How do you grip a surface where leucines and aromatic rings sit among charged and amide side chains? That is the problem at this site on a RES superfamily protein from Solitalea, where a binder has to cover hydrophobic groups without leaving their polar neighbours buried and unpaired. The binder here is a nanobody. All the structures and outcomes below are computed, and none comes from an experiment.

Target: MNIYRISRNPVINNASVEGRWNLGGSYVKYASESRALACMENLVHMGGILPSADYYLLTIELPANYSCLVLKEDQLPKNWRTNLYYTRRLGDDWYEANESLILQVPSCVMSDEYNFLIHAKHEQFQQVRFKTTPFAFDFRVF

Starting nanobody: QVQLVETGGGLVQPGGSLRLSCTASGFTFNIVLKTWYRQAPGKQRELVAVIFSANGGANYTDSVRGRFTISRDNTKNMVYLQMNSLKPEDTAVYYCNVNDNFSWGQGTQVTVSS

Modelled complex:
Amino acid sequence: MNIYRISRNPVINNASVEGRWNLGGSYVKYASESRALACMENLVHMGGILPSADYYLLTIELPANYSCLVLKEDQLPKNWRTNLYYTRRLGDDWYEANESLILQVPSCVMSDEYNFLIHAKHEQFQQVRFKTTPFAFDFRVF
Amino acid sequence: QVQLVETGGGLVQPGGSLRLSCTASGFTFNIVLKTWYRQAPGKQRELVAVIFSANGGANYTDSVRGRFTISRDNTKNMVYLQMNSLKPEDTAVYYCNVNDNFSWGQGTQVTVSS
């Protein structure tokens, strides 16, 4: 199964800054179920401004038997999109437990679509493969 | 194999209270979330309440918010549902789960009748 990350830094095994679902210093990276969603997840943070930096598409191949915890939107408080304390605590519970390679979470950007947190300290991380290709945003979306 | 045993159901009058208990066993993973679901005859199983292991954060479906309280005992792998101010629409079989695994228990029947 393939998941996708668009970023300026194509490294997936280092510590991360704080995100919606993780504390700072955690070894997690975010990917999306599709290239289109990965694109949208970047666009919402760009303020309508075309970036001057180079971007890369990471095509991430998960092992066939990957372990996953799935969070469903109806399990979350109605305000989960703005309650970052809640989502960070939940993600940190998953990270510290270290029982699955993947935490699958609802996208804040696109209803009924999912993002994936990849646990770089999980034993199955050694089976994760990825390829990096240059990525260019279409100028017309800015 | 995960085994889930629900207890504490019964027949109560409207406005009454019940406390459900769930024991989970037969697994080797840490529990991140614990849930209660219910299924009325002819209806789909629906989420009632969820509690997260570390912070004890809880969330409830709108129809039970303020009346039901989920709690847990992490040391015994138990989850509880305190149900107050029961209404006839709360009549269902109640099921617990841990990490939304594919195994389900027999459930416990709750009947609220006037």
């Amino acid at each position: 199964m393939n998941i996708y990350r668009i970023s300026r830094n194509p490294v997936i095994n280092n510590a991360s800054v704080e995100g919606r679902w993780n504390l700072g210093g955690s070894y997690v990276k975010y990917a999306s179920e599709s290239r289109a969603l990965a694109c949208m997840e970047n666009l919402v943070h760009m303020g309508g401004i075309l970036p001057s930096a180079d971007y890369y598409l990471l095509t991430i191949e998960l092992p066939a038997n990957y372990s996953c915890l799935v969070l469903k939107e109806d399990q979350l408080p109605k305000n989960w999109r703005t309650n970052l304390y809640y989502t960070r605590r939940l993600g940190d519970d998953w990270y510290e437990a270290n029982e699955s390679l993947i935490l699958q979470v609802p996208s804040c950007v696109m209803s009924d679509e999912y993002n994936f947190l990849i646990h770089a300290k999980h034993e199955q991380f050694q089976q994760v493969r990825f390829k990096t290709t240059p990525f260019a945003f279409d100028f017309r979306v800015f | 194999q995960v085994q889930l045993v629900e207890t504490g159901g019964g027949l109560v009058q409207p406005g009454g209270s019940l406390r459900l208990s769930c024991t989970a066993s037969g697994f080797t993973f840490n529990i991140v979330l614990k849930t209660w679901y219910r299924q009325a005859p002819g209806k789909q199983r629906e989420l009632v309440a969820v509690i997260f292991s570390a912070n004890g954060g809880a969330n409830y479906t709108d129809s039970v918010r303020g009346r039901f309280t989920i709690s847990r005992d992490n040391t015994k792998n138990m989850v509880y549902l305190q149900m107050n101010s029961l209404k006839p629409e709360d009549t269902a079989v109640y099921y617990c789960n841990v990490n939304d695994n594919f195994s389900w228990g027999q459930g416990t029947q709750v009947t609220v009748s006037s």

Numbering runs sequentially along each chain, not by an antibody scheme. In the starting model, CDR1 lies against target L69, W94 and E99, while CDR2 spans from target Q75 to the helix carrying Y86, R89, L90 and D93. Each design is made from, and compared with, the best so far, which I call the reference. Initially that is the starting nanobody.

Design 1 is F29→Y in CDR1, where the phenylalanine rests against target E99. If this edit is engineered in, the target is predicted to find the nanobody a looser partner. The variant has no reliable pose, so the contacts cannot explain the cost of the added hydroxyl.

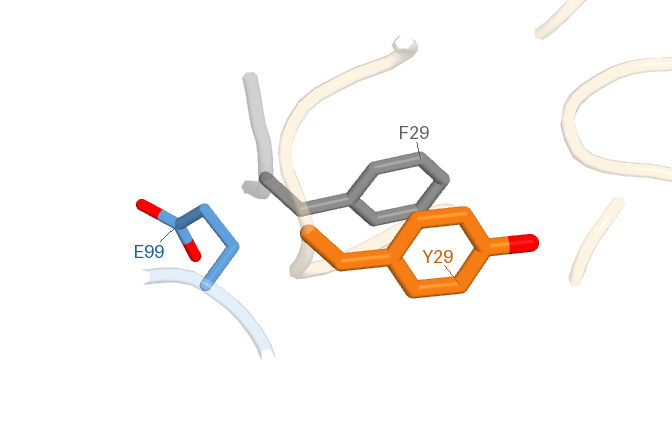
F29→Y beside target E99, with the old side chain in gray, the new one in orange and target residues in blue. Throughout, dashed lines are the polar contacts of just the one model drawn; the description keeps to bonds found in a majority of the models.

Design 2 makes N59→S in CDR2. The asparagine lies against target L76 and hydrogen bonds to its backbone. With serine in place, the binder is expected to underperform the reference. Its placement is uncertain, but serine may be too short to reach that backbone.

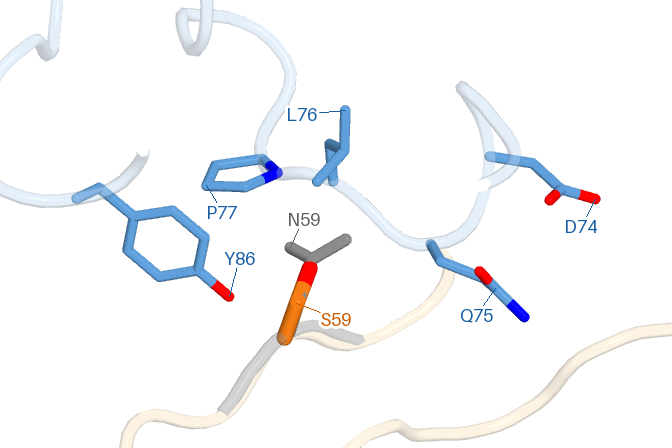
N59→S laid onto the earlier design's pose, with target D74, Q75, L76, P77 and Y86.

Design 3 tries V32→S, at a CDR1 valine that contacts target L69 and W94. Relative to the reference, predicted binding deteriorates. No dependable pose emerges, though a small polar group is plausibly a poor cover for these hydrophobic side chains.

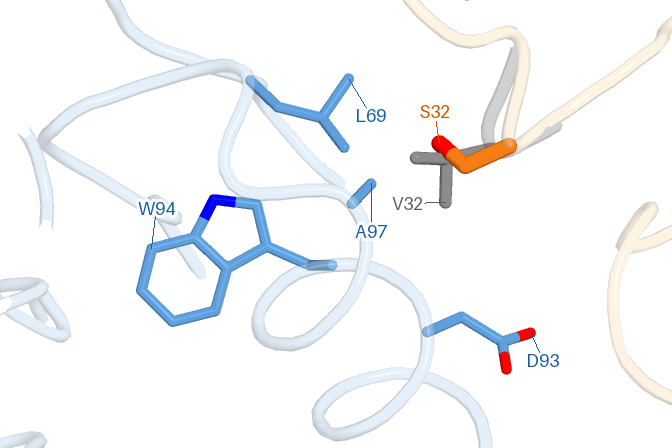
V32→S laid onto the earlier design's pose, with target L69, D93, W94 and A97.

Design 4 combines T35→N/N59→V. The threonine only grazes target Q75, while the asparagine bonds to the backbone of target L76. With these edits, the target should find the binder a looser partner, according to the prediction. The pose is again unresolved. Valine cannot make the side-chain hydrogen bond, but either edit could be responsible.

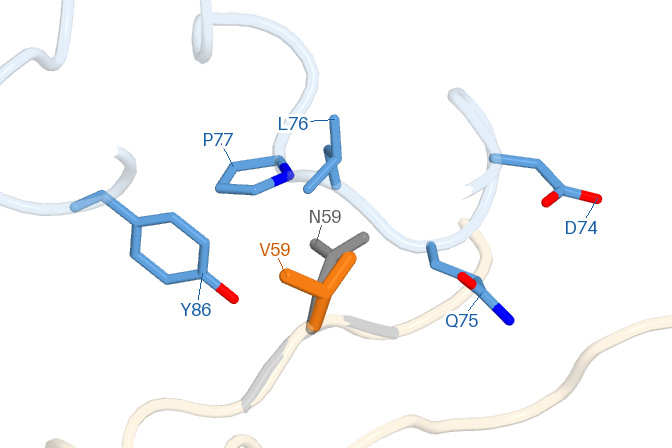
N59→V laid onto the earlier design's pose, with target D74, Q75, L76, P77 and Y86.

Design 5 is N30→R/V32→I. Binder N30 touches target E99 and hydrogen bonds to it through its own backbone, and the valine sits on target L69 and W94. With both edits in place, the binder is predicted to outperform the reference by a wide margin, and it becomes the new reference. R30 forms a salt bridge with target D93 and leans on A97, while I32 contacts target L69 and D93. Elsewhere, binder F52 picks up target Q75, and binder R65 comes near the like-charged target K78. Charge pairing and a larger hydrophobic side chain could both help, and their contributions cannot be separated.

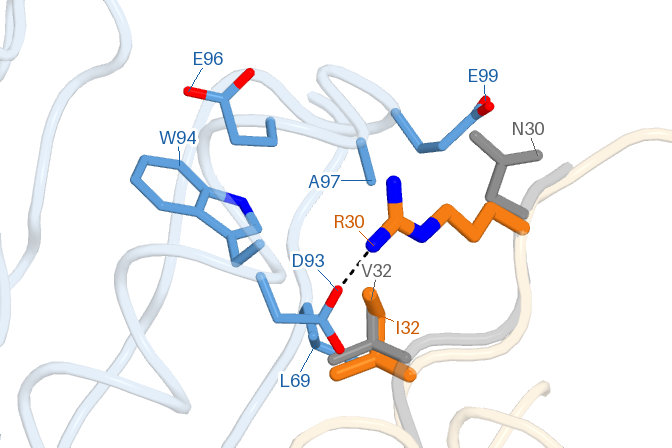
N30→R/V32→I with target L69, D93, W94, E96, A97 and E99.

Design 6 brings F29→G/N55→I. The phenylalanine still lies on target E99, and the CDR2 asparagine now only brushes target Y86 and R89. Computed binding improves, so both edits pass into the reference. G29 hardly reaches target E99, but I55 settles against target Y86, R89 and L90. A ring, an arginine's aliphatic stem and a leucine are natural company for isoleucine, which may explain the gain, although the glycine could contribute too.

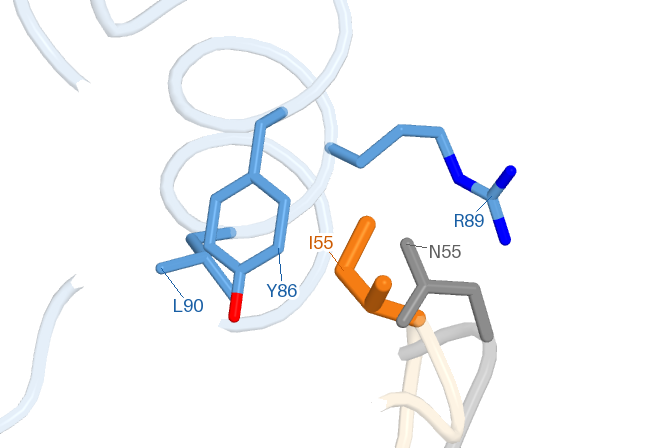
N55→I with target Y86, R89 and L90.

Design 7 pairs S53→H/N59→V. The serine skims target D93. In the current reference, binder N59 hydrogen bonds to target Y86 and the Q75 backbone, and rests against Q75 and P77. Given these edits, the target is expected to find the nanobody a far looser partner. The binder adopts a different pose, with V59 on target L71 and H53 making no lasting contact. The lost hydrogen bonds may have held the old orientation, but the histidine cannot be cleared of blame.

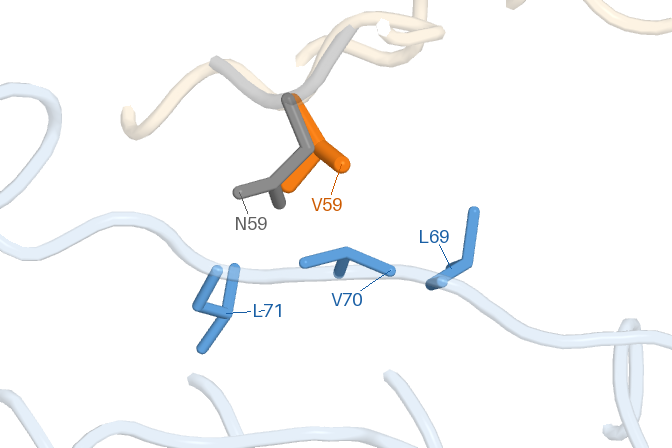
N59→V with target L69, V70 and L71, the old binder laid onto the new pose.

Design 8 is F52→V/N59→V, replacing the same asparagine along with a CDR2 ring that spans target Q75, L76, Y86 and L90. With both valines in place, the modelled binder falls far short of the reference. V52 scarcely reaches target Y86 and L90, and V59 touches target Q75, L76 and P77 without hydrogen bonding. Binder L33 gains target L71, and binder Y37 bonds to target Q75, but these apparently cannot make up for losing both the ring and the amide.

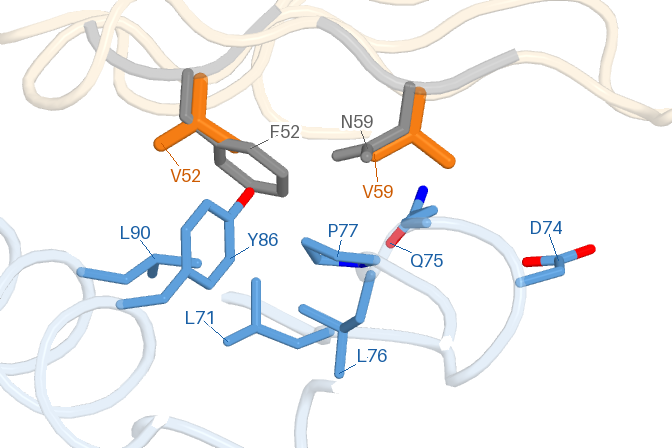
F52→V/N59→V with target L71, D74, Q75, L76, P77, Y86 and L90.

Design 9 makes A54→I/I55→W. The alanine touches target D93 and uses its backbone to hydrogen bond to R89, while the isoleucine covers target Y86, R89 and L90. Relative to the reference, predicted binding weakens. I54 still meets target D93, and W55 keeps its predecessor's partners and adds a backbone hydrogen bond to that aspartate. However, binder R30 trades its salt bridge for contact with target E99, binder I32 leaves target D93 for W94 and A97, and binder F52 loses target Q75. The added bulk seems to disturb the surrounding interface.

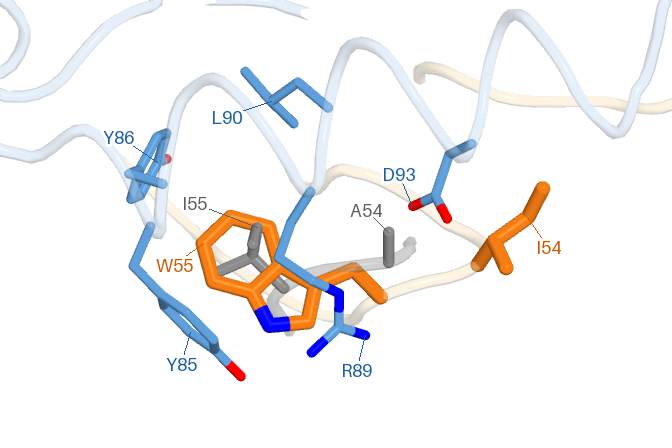
A54→I/I55→W with target Y85, Y86, R89, L90 and D93.

Design 10 tries I32→L/I55→W. The first isoleucine contacts target L69 and D93, the second target Y86, R89 and L90. If both are replaced this way, the target is predicted to get a much looser partner. L32 lies on target L69, W94 and A97, and W55 keeps the same neighbours. Binder L33 gains target L69, and binder D100 pairs with target K72. Against that, the binder loses R30's salt bridge, A54's backbone bond and F52's contact with target Q75. Both tryptophan designs lose the salt bridge, which suggests crowding, though neither tests tryptophan alone.

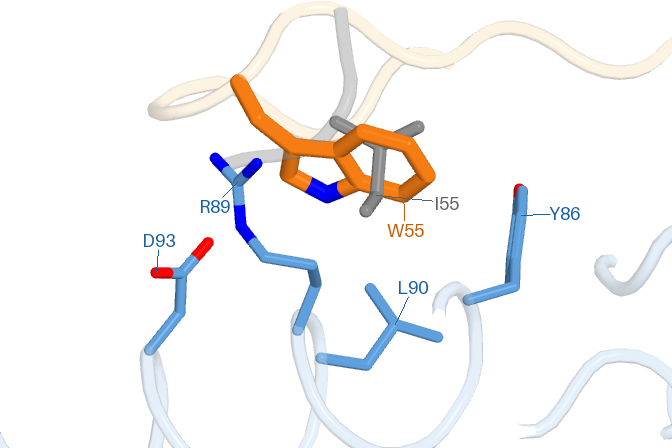
I55→W with target Y86, R89, L90 and D93.

Design 11 is V50→T/F52→V. Both old residues touch target Q75, and the ring also reaches L76, Y86 and L90. With these edits, the binder is computed to underperform the reference. It docks differently, with T50 hydrogen bonding to target Y86 and V52 against target D93. Shrinking the ring and making its neighbour polar probably removes hydrophobic support for the earlier pose.

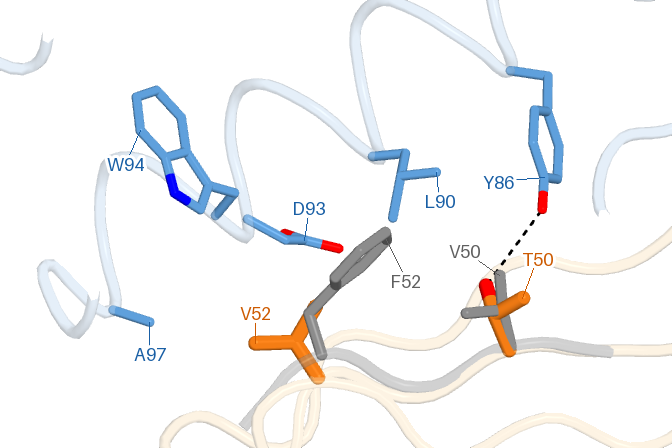
V50→T/F52→V with target Y86, L90, D93, W94 and A97, the old binder laid onto the new pose.

Design 12 makes G57→S, at a CDR2 glycine with no consistent target contact. Predicted binding persists essentially unchanged, and the reference keeps its glycine. Serine does not engage the target either, which likely explains the indifference, although binder Y37 gains a hydrogen bond to target Q75.

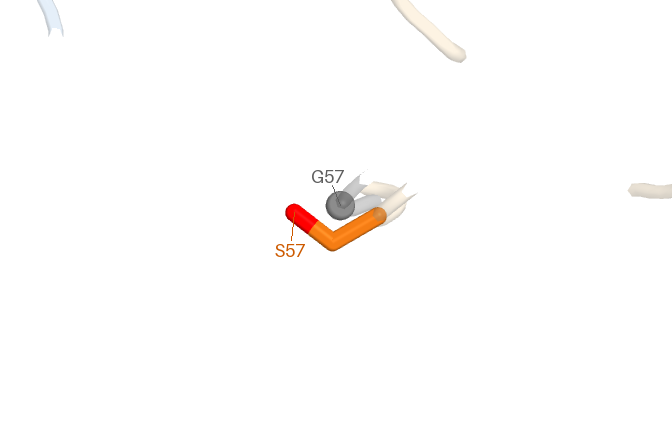
G57→S, with no target residue close enough to be drawn.

Design 13 is S53→R, at the serine that skims target D93. With arginine engineered in, the target is expected to find the binder a tighter partner, and this becomes the reference. R53 forms a salt bridge with target D93. As the only edit, it earns the credit, most likely because a long cationic side chain can pair with a carboxylate that serine hardly reaches.

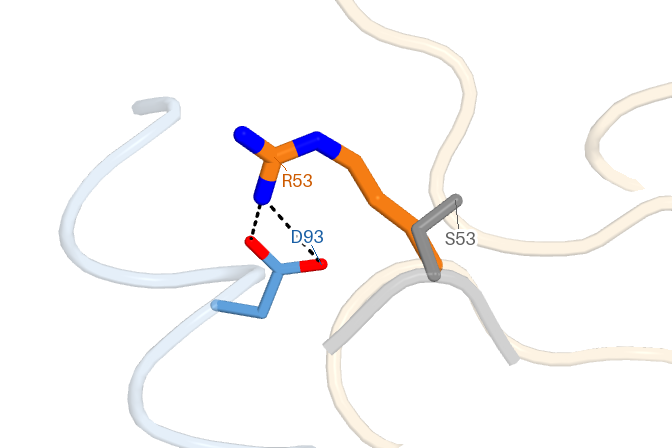
S53→R with target D93.

Design 14 applies R53→G to the arginine now paired with target D93. With glycine in place, the binder is predicted to trail the reference badly. G53 makes only glancing contact with the aspartate. Binder F52 loses target L76, binder I55 loses target L90, and A54's backbone bond goes too. New links from binder N59 to the target L76 backbone and from binder D100 to target K72 do not compensate. Beyond removing the charge, glycine may loosen the loop that presents its neighbours.

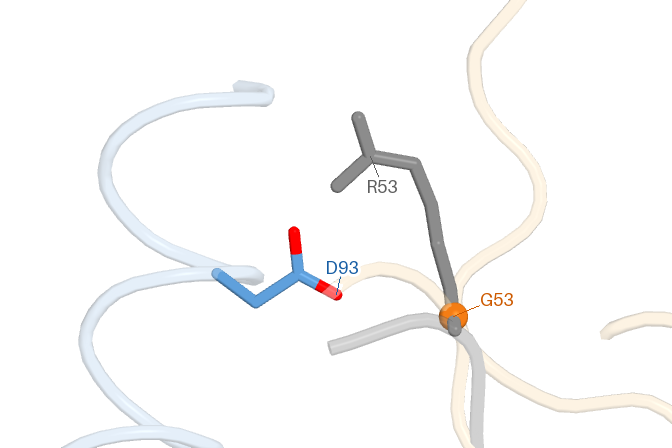
R53→G with target D93.

Design 15 combines I55→L/N59→D. The isoleucine covers target Y86, R89 and L90, and the asparagine touches target P77 while bonding to Y86 and the Q75 backbone. Relative to the reference, modelled binding deteriorates sharply. L55 retains the same partners, but D59 merely brushes target L76 and P77. Binder A54 loses its backbone bond, and binder F52 gains target L71. Aspartate lacks the amide's hydrogen bond donor, a plausible cause, though leucine's different branching may also matter.

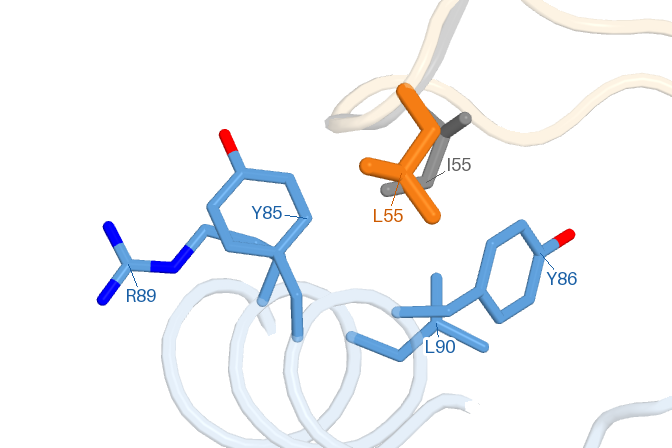
I55→L with target Y85, Y86, R89 and L90.

The best overall is design 13, carrying F29→G/N30→R/V32→I/S53→R/N55→I. It is predicted to bind far better than the starting nanobody, with a confidently modelled interface.

Final nanobody: QVQLVETGGGLVQPGGSLRLSCTASGFTGRIILKTWYRQAPGKQRELVAVIFRAIGGANYTDSVRGRFTISRDNTKNMVYLQMNSLKPEDTAVYYCNVNDNFSWGQGTQVTVSS

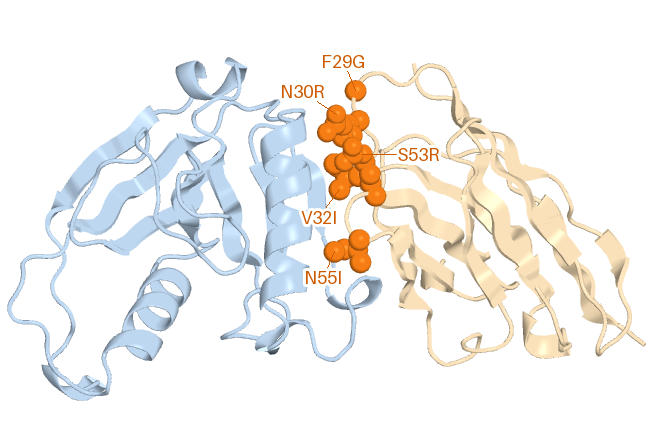
The whole final complex, with the target in pale blue, the binder in pale orange and side chains that differ from the start as orange spheres.

For this target, the predictions favor positive charge facing its D93, most clearly arginine at binder position 53. Binder R30 arrives with a salt bridge to that aspartate, but in the final model it only rests on target A97. They also favor well-fitted hydrophobic side chains: isoleucine at 32 against target L69, phenylalanine at 52 across target Q75, L76 and L90, and isoleucine at 55 against target Y86, R89 and L90, all on evidence mostly from paired edits. At binder position 59 they prefer asparagine, bonding to the target backbone and Y86, since every design that replaces it is predicted to bind less well.

The same predictions argue against serine at binder position 32, tyrosine at 29 and glycine at 53, and, less directly, against shrinking F52 or adding bulk at 54 and 55. Judge any new contact by what it displaces, because several designs here gain interactions and still lose predicted affinity.